The starting design is a 124-residue nanobody that sits across the helices and a strand of its target, a NIPSNAP domain-containing protein. Its CDR2 loop supplies most of the contact, with help from CDR1 and CDR3. Every structure and binding verdict here comes from computation, not experiment.

Target sequence: MITCHLRYVIDPYKLAEFEEYARLWIPIVNRMGGTHHGYFLPSEGANNIAIALFSFPSLAAYEDYRTRMASDPECQAAFELDKHNRSIVSYERSFMRPVLG

Starting nanobody: QVQLQESGGGLVQPGGSLRLSCAASGFNIFSYNMSWVRQAPEKGLEWVSTIQDELDITYYKDSVKGRFTVSRDNAKNTLYLQMNSLKPEDAAQYYCARINNGGYPGDLDGFDLRGQGTQVTVSS

Backbone model:
Amino acid sequence: MITCHLRYVIDPYKLAEFEEYARLWIPIVNRMGGTHHGYFLPSEGANNIAIALFSFPSLAAYEDYRTRMASDPECQAAFELDKHNRSIVSYERSFMRPVLG
Amino acid sequence: QVQLQESGGGLVQPGGSLRLSCAASGFNIFSYNMSWVRQAPEKGLEWVSTIQDELDITYYKDSVKGRFTVSRDNAKNTLYLQMNSLKPEDAAQYYCARINNGGYPGDLDGFDLRGQGTQVTVSS
């Protein structure tokens, strides 16, 4: 089990647009072999940092998922949405070993 | 077998332009952070530019910002670097590199694949 951690720097004036983007990805990841643990948007503290977490059985399974995204219409529509809205300024992807109890 | 192959280098006058290409095979270029890095004689490797994932967010070293543009053509599985207003200090061997899934823009140690490079020479 490997967990993908995404740390987004977002435009604080476009939180609604980022939330729209985030809501698209949760069911997409879940149907494409992952388990989405949710998006976490600013509440108190920094107003421009968001986190997403999702897991795959292995890094190889994650890489297969990335390959399949290329031909998936929902993935492509989600990417086009934020290319238009530009809510994401930058982001960082890390792969972590989960410890869940 | 994954592979990167750079082309488009050459001799250009100061103020001139070149467009570098990096053809990828064995993987989808749009699914990775892809970087241009360069190395001049007797100098270390220097990061130039990165294009990030499917969202095409771009990053540039300050000294090339406004002069260089990184892009890619997903249908041709090819990364590009448009270099305008070239200066003598831009002369180097240029490489394209794939950053591993956990790497950062500007991270010279995060590459898991690199091509053989293409030479850019800027002479008066």

Residues are numbered sequentially along each chain, not by an antibody scheme. Each round mutates the best nanobody so far, called the parent sequence, and only a predicted improvement is carried forward.

Round 1. Would you keep the p.Glu54Leu variant or drop it?

Prediction: Either way; modelled binding hardly shifts. In CDR2, Glu54 forms a salt bridge with target Arg66 and rests against target Met69 and Phe79. Leucine gives up the bridge but touches all three, so hydrophobic packing may make up the difference.

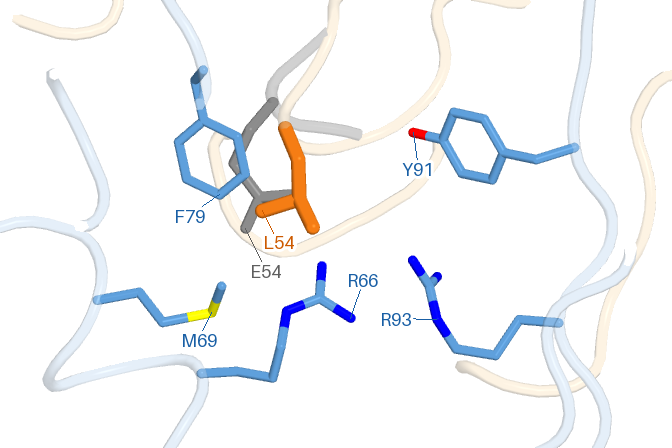
The p.Glu54Leu site, with the old side chain gray, the new one orange, and target residues including Arg66, Met69 and Phe79 blue. Throughout, dashed lines are the polar contacts of just the one model drawn; only those that persist from model to model count as bonds in the text.

Round 2. Does p.Asn101Asp do anything to binding at all?

Prediction: Not really, it computes as neutral. Both side chains lie against target Phe95 from CDR3. Aspartate also brings a negative charge near target Glu63, apparently at little cost.

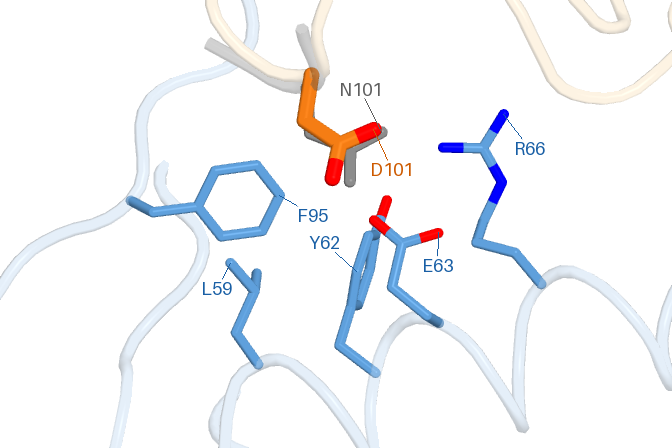
Mutation p.Asn101Asp near target Glu63 and Phe95.

Round 3. True or false: combining p.Asp53Glu, p.Leu55Gly and p.Asn101Gly would favor binding.

Prediction: False; it is expected to disfavor binding heavily. In the parent sequence, Asp53 pairs with target Arg66 and Arg93, Leu55 leans on target Phe79 and Tyr91, and Asn101 meets target Phe95. The variant cannot be placed reliably, so lost packing at the glycines is only a plausible explanation.

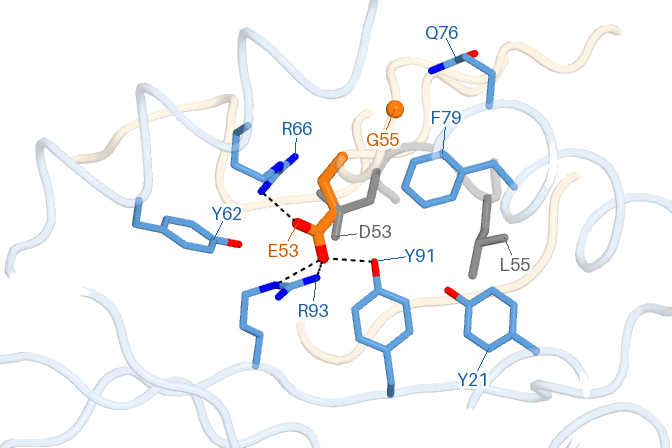
Mutations p.Asp53Glu and p.Leu55Gly among target Arg66, Phe79, Tyr91 and Arg93.

Round 4. Tighter or looser binding after p.Asp53Glu alone?

Prediction: Neither, really, in the model. The longer acid loses the bridge to target Arg66, but keeps the one to Arg93 and still contacts Tyr91. That points suspicion for round 3 toward the glycines, or the combination.

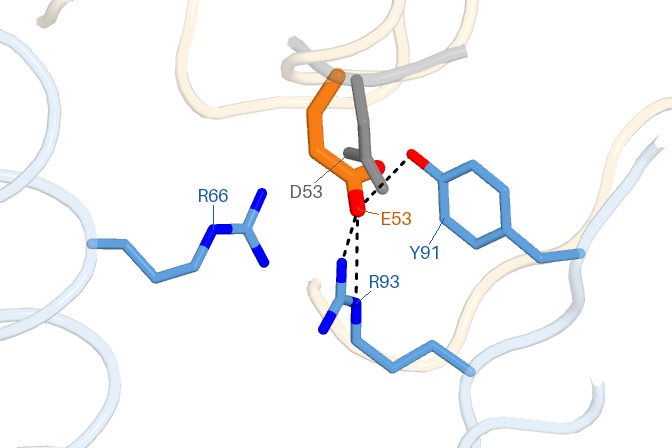
Mutation p.Asp53Glu with target Arg66, Tyr91 and Arg93.

Round 5. Is p.Tyr104Gly one to keep or to drop?

Prediction: Either would do; computed binding stays level. Tyr104 in CDR3 packs against and hydrogen-bonds to target Glu92, which glycine scarcely reaches. A tidy-looking contact can evidently contribute little.

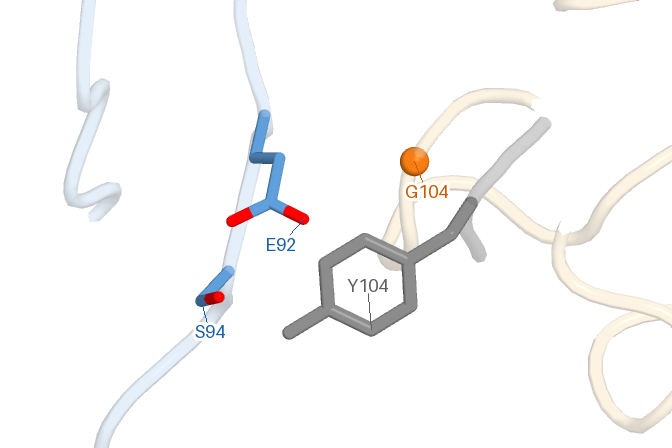
Mutation p.Tyr104Gly beside target Glu92 and Ser94.

Round 6. Does p.Tyr32Asp make any difference?

Prediction: Not really; expected binding is about the same. Tyr32 in CDR1 only grazes target Arg66, and aspartate makes no lasting contact, so there was probably little to lose.

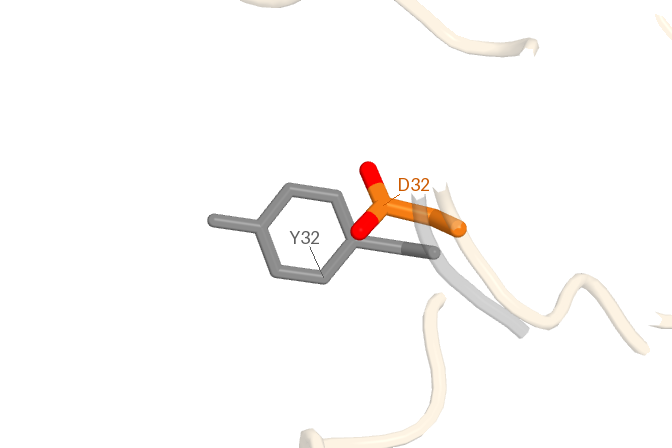
A close-up of p.Tyr32Asp on the nanobody.

Round 7. True or false: relative to the parent sequence, p.Glu54Lys would favor binding.

Prediction: False; predicted binding falls sharply. The variant finds no convincing placement. Since leucine is tolerated here, losing the salt bridge seems insufficient to explain this. More likely, the positive lysine is repelled by target Arg66.

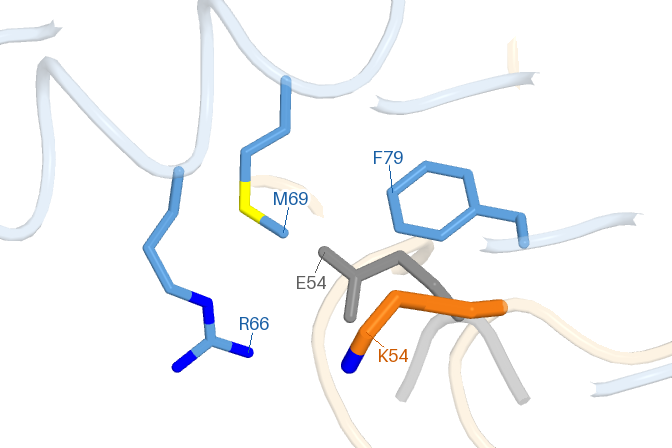
Mutation p.Glu54Lys with target Arg66, Met69 and Phe79.

Round 8. Tighter or looser after p.Phe30Tyr, p.Leu55Glu and p.Tyr104Trp together?

Prediction: Much looser, as modelled. The original residues touch target Ala70, the Phe79 and Tyr91 rings, and Glu92, respectively; where their replacements sit is uncertain. A charge at binder position 55 could suit those rings poorly, but no mutation is isolated.

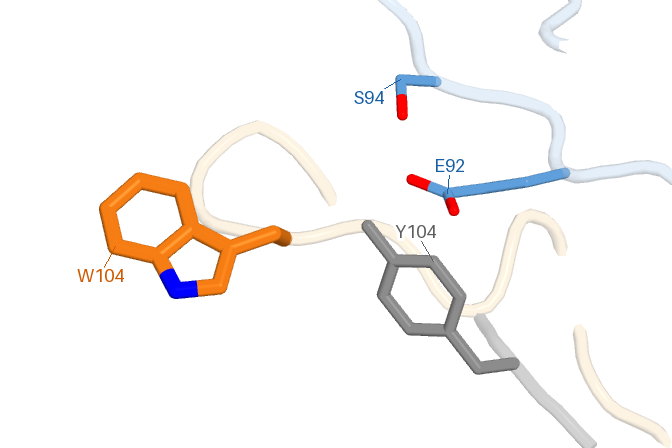
Mutation p.Tyr104Trp near target Glu92 and Ser94, with the variant overlaid on the parent's pose.

Round 9. Would you keep or drop a variant with p.Ser31Ala, p.Leu55Gly and p.Asn101Leu?

Prediction: Drop it; computed binding suffers. In the parent sequence, Ser31 makes a backbone hydrogen bond to target Arg66, but the variant's contacts cannot be trusted. Replacing binder Leu55 is the common thread with rounds 3 and 8, which suggests, without proving, that its packing matters.

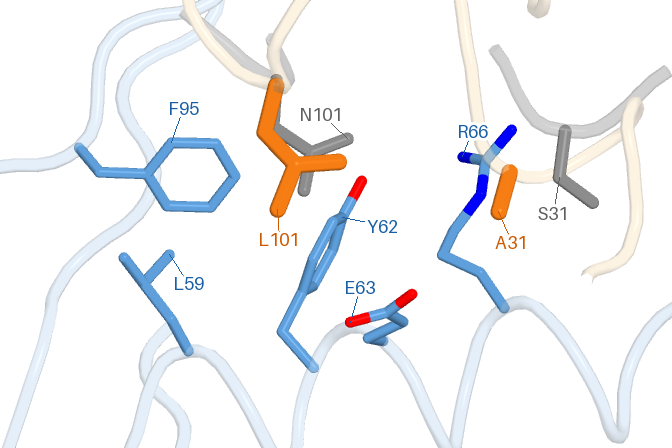
Mutations p.Asn101Leu and p.Ser31Ala near target Glu63, Arg66 and Phe95.

Round 10. Does p.Asn101Trp do anything to binding?

Prediction: Yes, it strengthens modelled binding and joins the parent sequence. Asparagine reaches only target Phe95, whereas tryptophan also covers Tyr62, Glu63 and Arg66 on a target helix. Its broad ring seems to fill space the smaller residue leaves open. Binder Ile57 also gains contact with target Ser90.

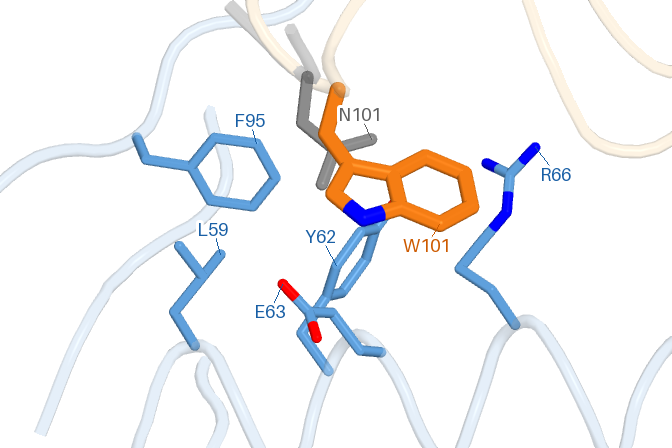
Mutation p.Asn101Trp among target Tyr62, Glu63, Arg66 and Phe95.

Round 11. True or false: p.Trp101Gly would favor binding to the target.

Prediction: False; it is expected to weaken binding. Glycine holds none of the tryptophan's contacts, and new packing by binder Phe30 and Ser31 apparently cannot compensate. This supports the value of a large ring here.

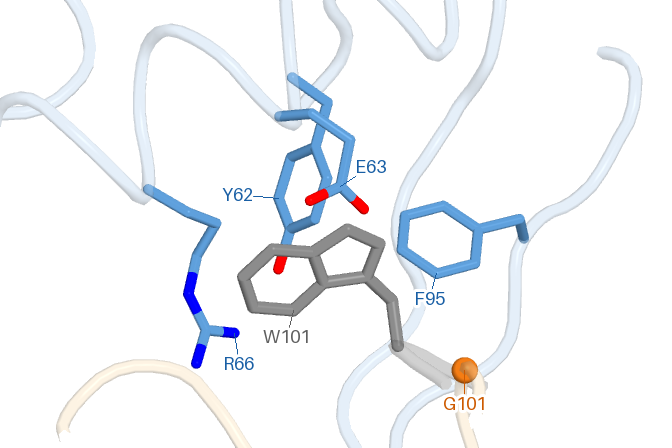
Mutation p.Trp101Gly with target Tyr62, Glu63, Arg66 and Phe95.

Round 12. Tighter or looser binding after p.Gln52Phe?

Prediction: Far looser, by computation. Gln52 in CDR2 hydrogen-bonds to the backbone of target Tyr91, in a strand. Phenylalanine still touches that residue, but its side chain cannot make the bond, and may leave a backbone polar group covered without a partner.

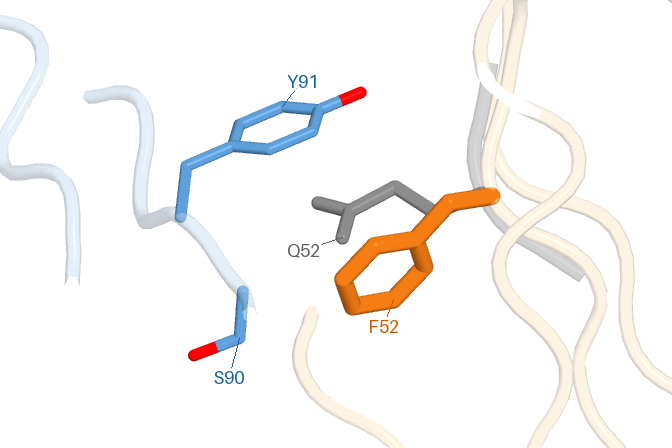
Mutation p.Gln52Phe beside target Ser90 and Tyr91.

Round 13. Would you keep p.Gly102Tyr or drop it?

Prediction: Keep it; predicted binding improves, so it enters the parent sequence. Gly102 in CDR3 merely brushes target Arg93 and Phe95. Tyrosine settles against target Leu59, Glu63 and Phe95 and hydrogen-bonds to Glu63; a ring with a polar tip seems suited to this mixed surface.

Other contacts adjust. Binder Phe30 gains target Gln76 and Phe79, while binder Trp101 releases target Tyr62 and Phe95, and binder Asp53 loses its bridge to target Arg66.

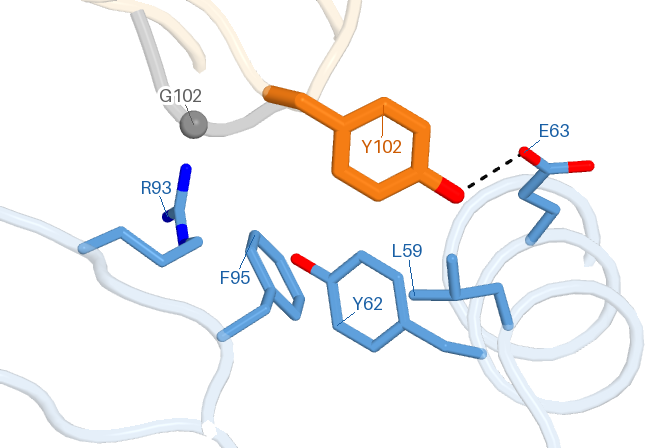
Mutation p.Gly102Tyr among target Leu59, Glu63 and Phe95.

Round 14. Does p.Asp56Leu affect binding at all?

Prediction: Yes, it greatly weakens computed binding. Asp56 in CDR2 forms a salt bridge with target Lys83, which leucine can only rest against. Binder Tyr102 also loses its hold on target Glu63, although binder Asp53 regains its bridge to target Arg66. Unlike at position 54, packing appears to be no substitute for charge.

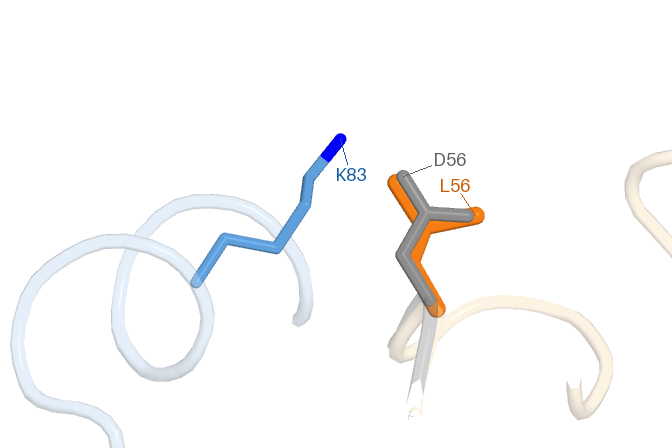
Mutation p.Asp56Leu next to target Lys83.

Round 15. True or false: p.Asn28Leu, p.Gln52Ile and p.Tyr102Ser together would favor binding.

Prediction: False; modelled binding is far weaker. Leu28 in CDR1 picks up target Thr67, where asparagine only skimmed Ala70. However, Ile52 lacks the hydrogen bond to target Tyr91, and Ser102 hardly reaches the target. Both losses fit earlier rounds, though their shares cannot be separated.

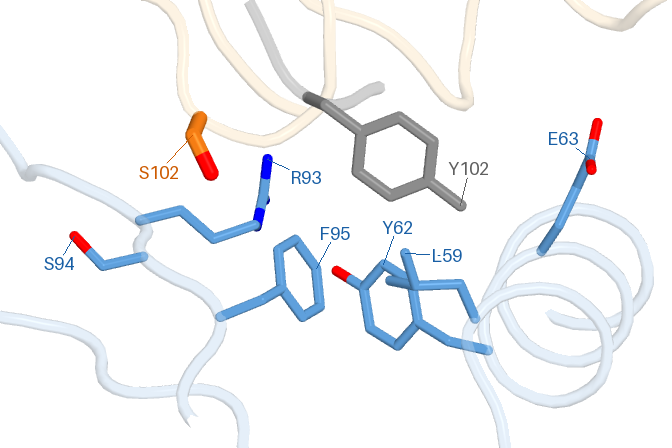
Mutation p.Tyr102Ser near target Leu59, Glu63, Arg93 and Phe95.

Round 16. Is binding tighter or looser after p.Ile29Phe?

Prediction: Looser, in the model. Neither residue at this CDR1 position steadily touches the target. Binder Tyr102 loses packing against target Glu63, hinting at an indirect effect, but the contacts give no clear cause.

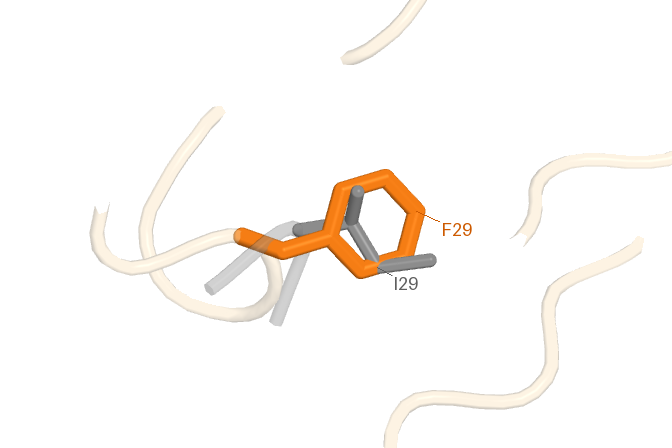
A close-up of p.Ile29Phe on the nanobody.

Round 17. Would you keep or drop the combination of p.Ile29Phe, p.Asn33Ser and p.Asn100Gly?

Prediction: Keep it; expected binding improves, and all three mutations are carried forward. None of these CDR1 and CDR3 positions makes lasting target contact before or after, yet binder Asp53 recovers its salt bridge to target Arg66. The loops may settle differently. Because p.Ile29Phe alone is unfavorable, the gain presumably needs one or both of its companions.

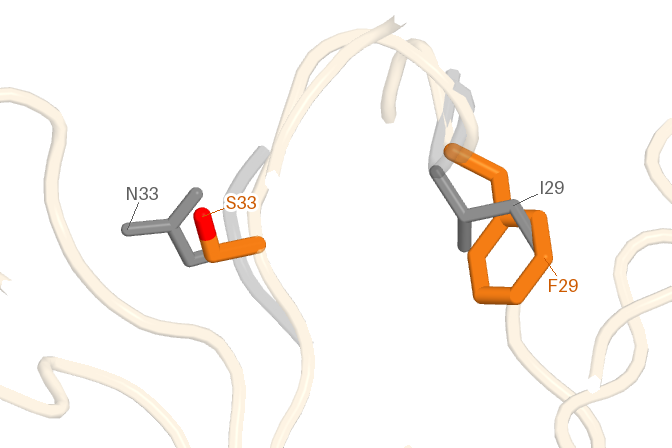
A close-up of p.Ile29Phe and p.Asn33Ser on the nanobody.

The round 17 variant is the best overall, with predicted binding far better than the start. It carries p.Ile29Phe, p.Asn33Ser, p.Asn100Gly, p.Asn101Trp and p.Gly102Tyr, and its interface is modelled with confidence.

Final nanobody: QVQLQESGGGLVQPGGSLRLSCAASGFNFFSYSMSWVRQAPEKGLEWVSTIQDELDITYYKDSVKGRFTVSRDNAKNTLYLQMNSLKPEDAAQYYCARIGWYGYPGDLDGFDLRGQGTQVTVSS

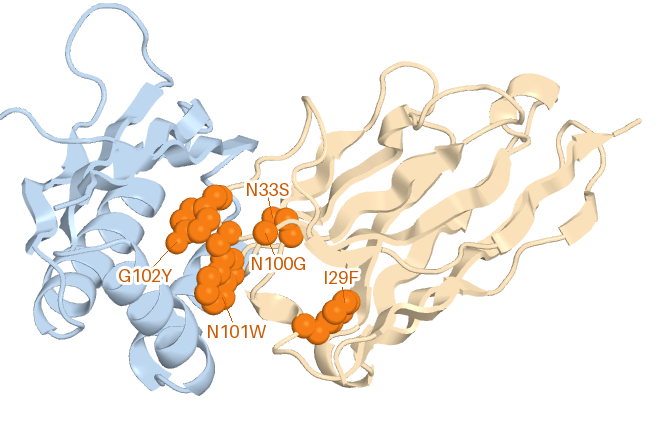
The whole final complex, with the target pale blue, the binder pale orange, and side chains that differ from the start as orange spheres.

So what does this target want? In CDR2, the predictions favor a hydrogen-bonding side chain at 52 for the backbone of target Tyr91, and an acid at 56 for target Lys83. Either acid serves at 53, facing target Arg93, while 54 accepts glutamate or leucine. A hydrophobic residue at 55, against target Phe79, looks valuable, though it is never changed alone. Binder Ile57 and Tyr59 line the target strand but are untested.

In CDR3, the predictions favor large aromatics: tryptophan at 101 against target Glu63 and Arg66, and tyrosine at 102 between that helix and target Phe95. Binder positions 32 and 104 look forgiving, while noncontacting loop residues are best judged in combination. The changes to avoid, by these predictions, are a positive charge at 54, hydrophobic replacements at 52 or 56, shrinking the ring at 101 or 102, and probably glycine or an acid at 55.